Minibinder design review for a Burkholderiaceae DUF3304 protein

A glutamate on one strand of the target, a DUF3304 domain-containing protein from Burkholderiaceae, meets both an arginine and a tyrosine of the starting minibinder. It belongs to a group of acidic side chains, flanked by hydrophobic residues and loops, that faces the second helix of the 63-residue binder.

Target sequence: MGGQTRNLPRPSPMIHAKNDFHRTAAWIAFILECCQFPNRGALAAQFENAGIVDVCECGCNSFGLSMATPELAPGIVTSGHGYGLVFEADFRSRVEDGKTGSLEILLFANDSGHLSYVEIDYCGNAFPVPEQMDLDSMPYHVFESSRLIRT

Starting binder: MNFEERYEKFRELYIEGESAYYLARKAENFVEYLGEFDPEAVRERFSSFPEEDLERVISIFEQ

The predicted pose of the binder on its target:
Amino acid sequence: MGGQTRNLPRPSPMIHAKNDFHRTAAWIAFILECCQFPNRGALAAQFENAGIVDVCECGCNSFGLSMATPELAPGIVTSGHGYGLVFEADFRSRVEDGKTGSLEILLFANDSGHLSYVEIDYCGNAFPVPEQMDLDSMPYHVFESSRLIRT
Amino acid sequence: MNFEERYEKFRELYIEGESAYYLARKAENFVEYLGEFDPEAVRERFSSFPEEDLERVISIFEQ
Repeated sequence: MGGQTRNLPRPSPMIHAKNDFHRTAAWIAFILECCQFPNRGALAAQFENAGIVDVCECGCNSFGLSMATPELAPGIVTSGHGYGLVFEADFRSRVEDGKTGSLEILLFANDSGHLSYVEIDYCGNAFPVPEQMDLDSMPYHVFESSRLIRT
Repeated sequence: MNFEERYEKFRELYIEGESAYYLARKAENFVEYLGEFDPEAVRERFSSFPEEDLERVISIFEQ
């Protein structure tokens, strides 16, 4: 059966979390405001109670999380289902030369059900995320795992 | 085939395995940015993915 979670991205070791925190904080704010995650409060609690453990050096802006105070942040999916993709929101981006690009935000949860990785994908990871982007504030597509806790 | 019809097929991949769905979404975004579907460009860009997943994804674009 073809469910190969081992092909999903894994966090890299943390390098310089503090210098990247401004950029990560801006992405967190965008994610909370614009992604239409069903239980926004639960998602906000993940970010508030976790440390940033990875920052991608490739320019994709992806980052990992390690839950520091799990008693303050219940999981966003049920536990015991392993590491996996649980949510996706896709945004149109105006890019150079009139082309239409996309920015994809992917949320991954670990076996305990906590958010553990945020992947940010510009145009199929073809290019680094630009310093400034003109993104729609409404996603054109959202994927929600059936495991998401909606209350 | 338009995006919505492809997306329905991508969701079928998710049921079979998250990795094929993940690749399908990356490929879709890459193809949209390029403005054309070039199967050799997709194979080259995503060569680190399993060949089985690449073939399934490319097959959807070729429909």

All structures and effects described here come from computation, and none has been measured experimentally. Each candidate is made from the best design so far, the incumbent, and compared with it. Substitutions are always in the binder.

The first candidate is Arg25Met/Glu32Leu, and computed binding goes down. On helix 2, Arg25 forms salt bridges with the target's Glu88 and Asp90, while Glu32 pairs with target Arg92. Hydrophobic replacements cannot make these pairings, a likely cause of the decline, but the candidate has no reliable pose and the two effects cannot be separated.

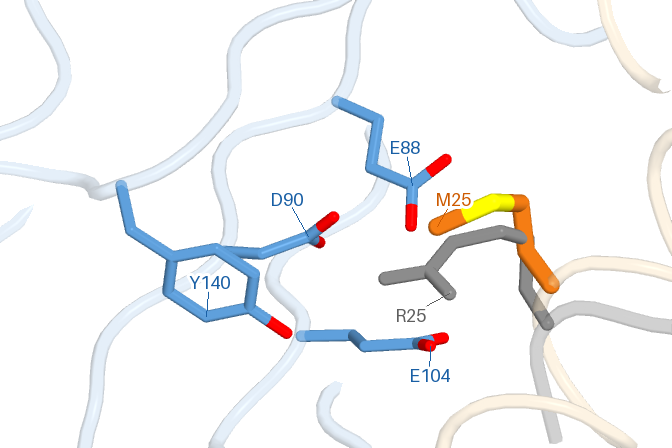
Arg25Met, with the old side chain in gray, the new one in orange, and target Glu88, Asp90, Glu104 and Tyr140 in blue. Throughout, dashed lines are the polar contacts of just the one model drawn; a bond that most other predictions lack is treated as absent in the text.

With Asn29Gln, computed binding goes up, and the candidate becomes the incumbent. Asn29, on helix 2, hydrogen-bonds to the target's Ser102, Glu104 and Tyr140. Glutamine instead bonds to Asp90 and rests against Ser102, Glu104 and Cys123. Its extra methylene probably lets the amide reach Asp90 while covering more surface, although several other contacts also shift.

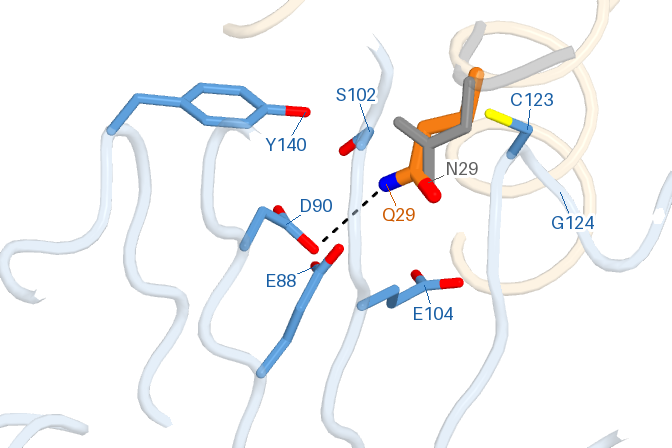
Asn29Gln among target Asp90, Ser102, Glu104, Cys123 and Tyr140.

Glu32Asp leaves computed binding essentially level, so Glu32 stays. Aspartate keeps the salt bridge to target Arg92, which suggests that either length of acid serves here.

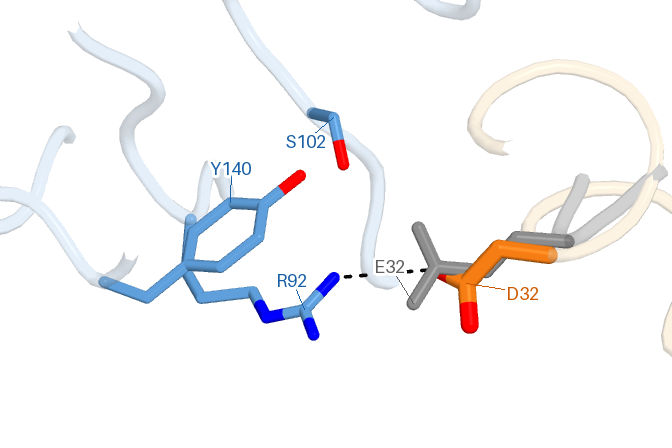
Glu32Asp beside target Arg92, Ser102 and Tyr140.

Glu18Gln/Tyr33Ile sends computed binding sharply down. In the incumbent, Glu18 hydrogen-bonds to the backbone of target Leu85 and pairs with Arg147, while Tyr33, farther along helix 2, lies against the target's Lys99, Cys123 and Phe127. The candidate cannot be placed with confidence. The lost charge, the lost ring or both could be responsible.

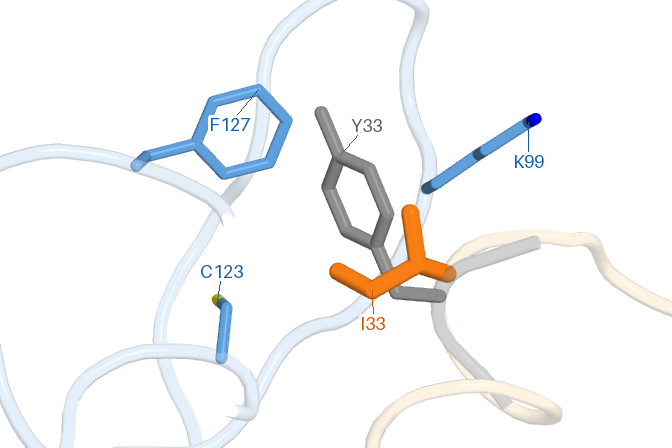
Tyr33Ile with target Lys99, Cys123 and Phe127.

Arg45His, on helix 3, takes computed binding up and is carried forward. The incumbent's arginine hydrogen-bonds to the backbone of target Asn125, whereas histidine bonds to the backbones of both Gly124 and Asn125. A compact, less flexible side chain may suit this target loop better than a long, charged one.

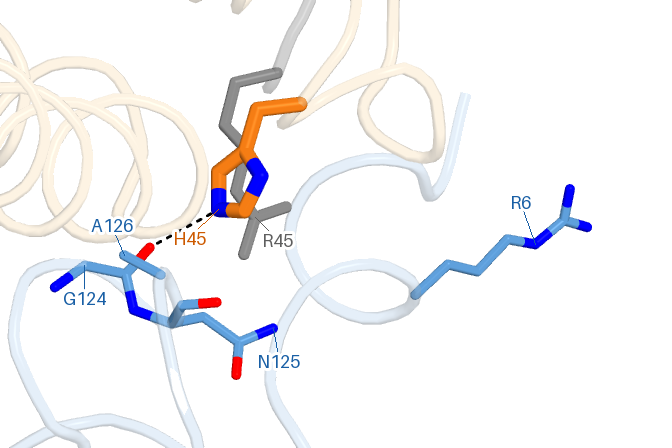
Arg45His next to target Gly124, Asn125 and Ala126.

For Tyr21Ile/Tyr22Phe, computed binding goes down steeply. Both tyrosines combine packing with a hydrogen bond: Tyr21 touches the target's Leu85 and Phe143 and bonds to Glu88, while Tyr22 touches its Leu106 and Phe108 and bonds to Glu119. Tyrosine plausibly suits these borders between hydrophobic and acidic surface. The candidate removes both hydroxyls and one ring, but it yields no trustworthy pose, and neither substitution can be singled out.

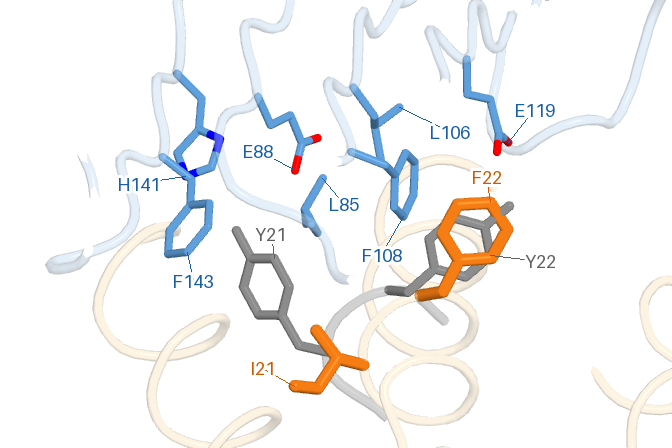
Tyr21Ile/Tyr22Phe with target Leu85, Glu88, Leu106, Phe108, Glu119 and Phe143.

Arg25Gln brings computed binding down by a large margin. Glutamine still lies against target Glu88 and hydrogen-bonds to Asp90, but both salt bridges are gone. A neutral donor appears to be a poor stand-in for a positive charge beside two carboxylates.

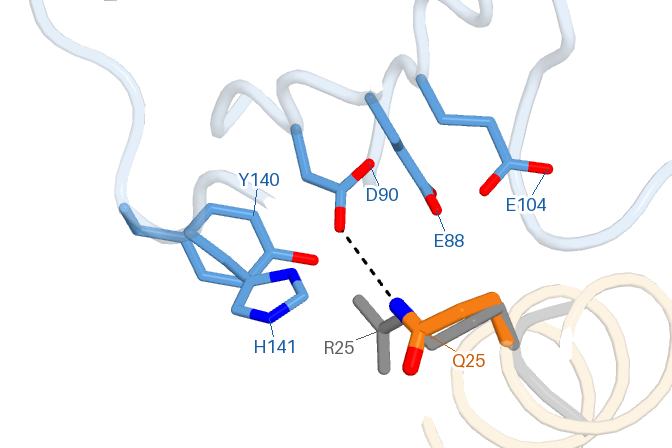
Arg25Gln with target Glu88, Asp90, Glu104, Tyr140 and His141.

When Gln29Tyr/His45Ser is introduced, computed binding goes far down, and no dependable pose emerges. Tyrosine may be too bulky for the place Gln29 occupies among the target's Asp90, Ser102 and Cys123. Serine may be too short to reproduce histidine's bonds to the target backbone at Gly124 and Asn125. Either could account for the result.

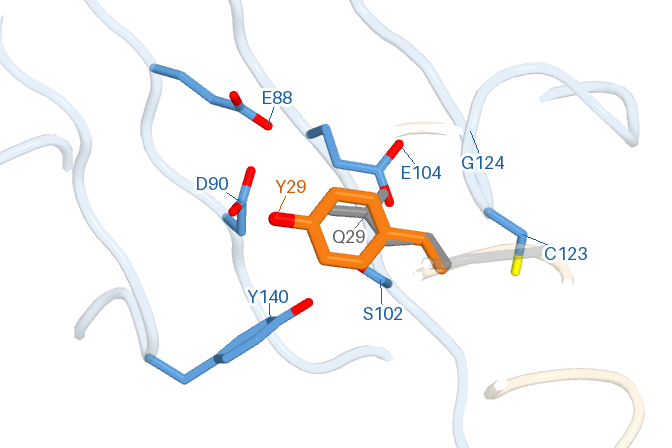
Gln29Tyr among target Asp90, Ser102, Glu104 and Cys123.

Ser19Ala/His45Lys moves computed binding down. Neither serine nor alanine at binder position 19 holds a consistent target contact here. Lysine touches target Asn125 and keeps the bond to its backbone but lacks the one to Gly124, and the binder's Lys26 gains some packing. This fits a preference for histidine at position 45, though the alanine may contribute.

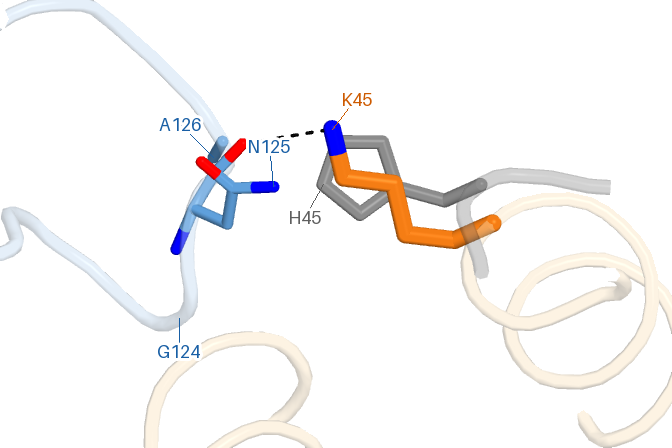
His45Lys beside target Gly124, Asn125 and Ala126.

With Phe49Ser, in a binder loop, computed binding goes down. Neither side chain engages the target steadily, and hydrogen bonds are even gained elsewhere, so the contacts do not explain the result. The phenylalanine may help support the binder's own fold.

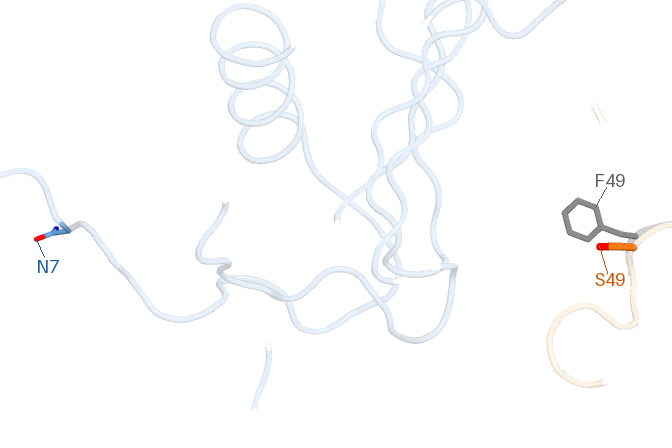
Phe49Ser near target Asn7.

Gly17Ser sends computed binding up and joins the incumbent. The position lies in the loop before helix 2, and neither residue makes a lasting target contact at this stage. The binder's Tyr7 gains a hydrogen bond to target His141, but that bond also appears with Phe49Ser and is a weak explanation. Serine might instead help by restricting a loop that glycine leaves flexible.

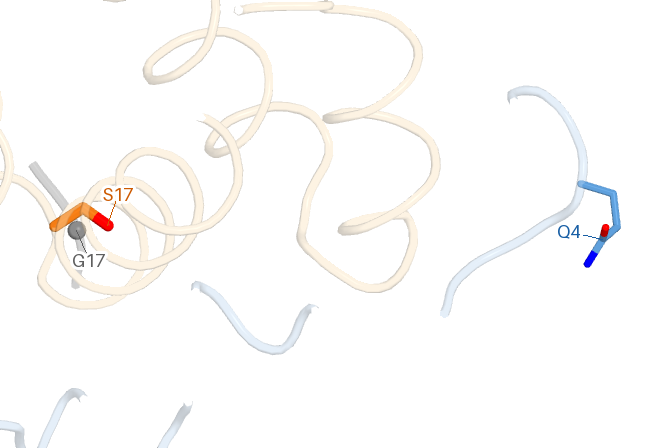
Gly17Ser near target Gln4.

Phe30Pro drives computed binding sharply down. Phe30 rests on target Ala126, and the proline candidate has no reliable placement. Besides removing the aromatic ring, proline lacks the backbone NH that a helix uses, so it probably distorts helix 2, which carries most of the interface.

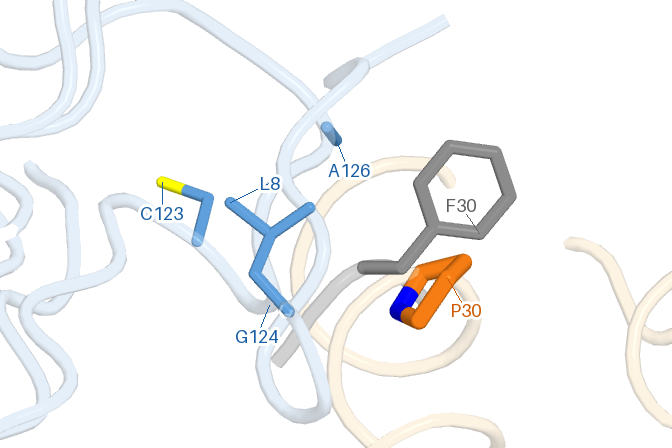
Phe30Pro with target Leu8, Cys123, Gly124 and Ala126.

On helix 1, Arg11Gly takes computed binding down. Arginine only grazes target Phe143, and glycine has no regular contact. Elsewhere, binder Tyr7 loses its bond to target His141, while binder Glu18 and Arg25 gain contacts. These mixed changes give no clear cause, although glycine's low helix propensity is a possible one.

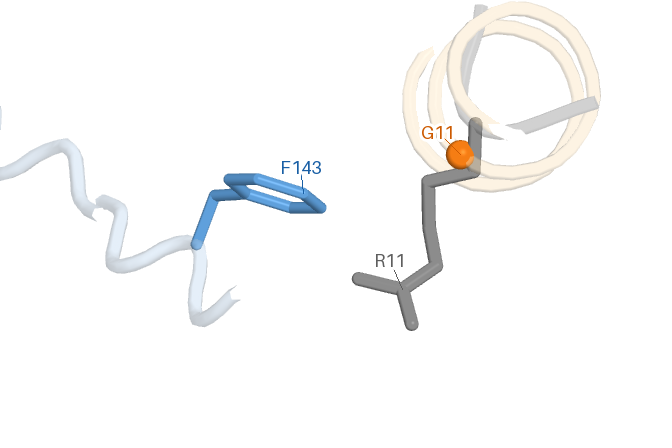
Arg11Gly beside target Phe143.

For Gln29Val, computed binding goes a long way down. Valine keeps the packing against the target's Ser102, Glu104 and Cys123 and adds Gly124, but it cannot make glutamine's hydrogen bonds to Asp90 and Ser102. The binder's Arg25 also loses its packing against target Glu88, and His45 its bond to target Asn125. Filling this space seems insufficient without a polar group of suitable reach.

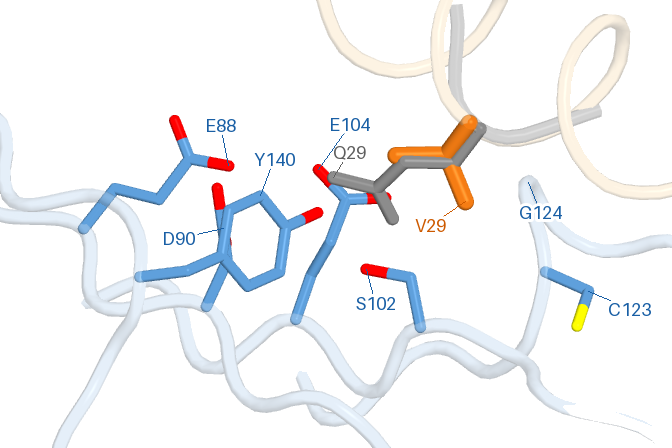
Gln29Val among target Asp90, Ser102, Glu104, Cys123 and Gly124.

Tyr22Asn pulls computed binding down heavily. Tyrosine covers the target's Leu106, Phe108 and Glu119 and hydrogen-bonds to that glutamate, whereas asparagine hardly reaches any of them. The position appears to need a side chain large enough to cover the hydrophobic patch and extend to the acid.

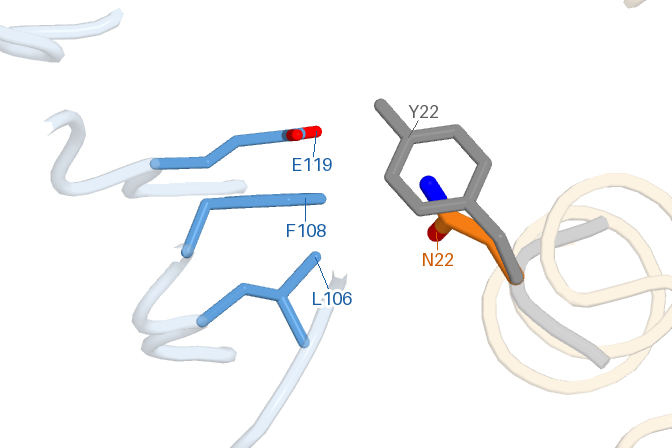
Tyr22Asn with target Leu106, Phe108 and Glu119.

With Arg25Glu, computed binding goes down steeply. The salt bridges to target Glu88 and Asp90 disappear, the glutamate finds no stable partner, and the binder adopts a different pose. Repulsion between like charges is the likely cause, consistent with the preference for arginine over glutamine.

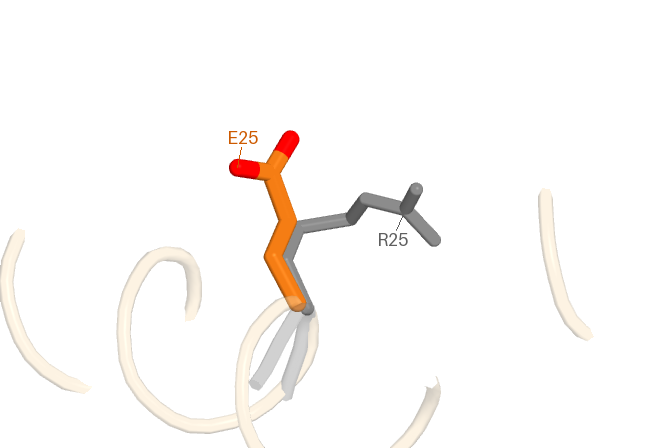
Arg25Glu, with the old binder laid onto the new pose and no target residue near enough to draw.

Tyr7Gln/Ile15Glu, both on helix 1, sends computed binding sharply up, and both substitutions are kept. Gln7 stays against target His141 but lacks tyrosine's hydrogen bond. Ile15 has no persistent target contact, while Glu15 brushes the target's Met1, Gly2 and Gly3. Elsewhere, binder Arg11 settles against target Phe143 and binder Arg25 against His141, and Gln29 gains a bond to target Tyr140 while losing its packing against Glu104. The binder may be seating better along the strand bearing Tyr140, His141 and Phe143, but neither substitution can be credited alone.

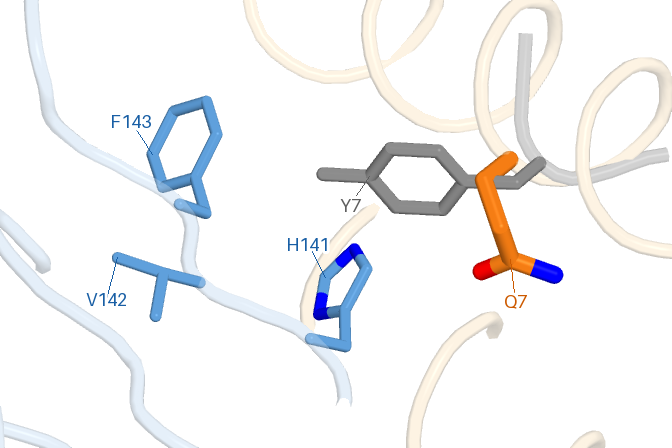
Tyr7Gln beside target His141, Val142 and Phe143.

The best design overall carries Tyr7Gln/Ile15Glu/Gly17Ser/Asn29Gln/Arg45His. Its computed binding is far above that of the start, and its interface is predicted with confidence.

Final binder: MNFEERQEKFRELYEESESAYYLARKAEQFVEYLGEFDPEAVREHFSSFPEEDLERVISIFEQ

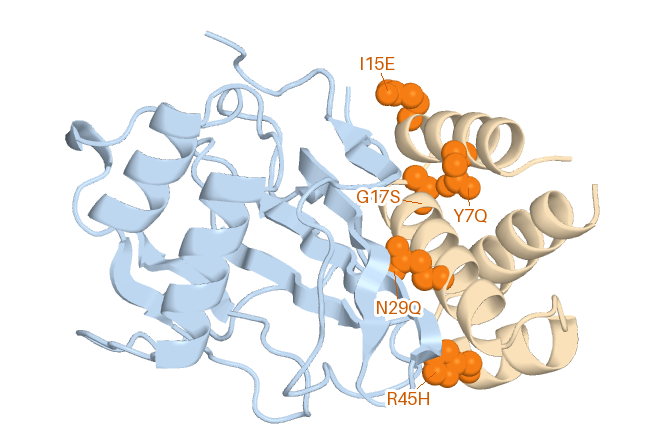
The whole final complex, with the target in pale blue, the binder in pale orange and the side chains that differ from the start as orange spheres.

The predictions favor a binder whose intact second helix presents positive charge to the target's acidic strands. Arg25, paired with target Glu88 and Asp90, has the clearest support. Lys26 pairs with target Glu104, Glu119 and Asp121, although no candidate varies it. The same helix does best with tyrosine at position 22, spanning target Leu106, Phe108 and Glu119, and glutamine at 29, reaching Asp90. Either acid serves at position 32, opposite target Arg92. The binder's Glu18, Tyr21 and Tyr33 are worth retaining, though the evidence for them comes only from paired substitutions.

Around that helix, the predictions favor histidine at binder position 45 against the backbone of target Gly124, and Gln7 with Glu15 on helix 1. They also favor Ser17, which in the final model touches target Gln4 while its neighbors form backbone hydrogen bonds with that residue. They disfavor neutralizing or reversing the charge at binder position 25, a short side chain at 22, valine at 29 and proline at 30. Glycine at 11 and serine at 49 also lower computed binding, so a residue with little target contact is not necessarily free to change.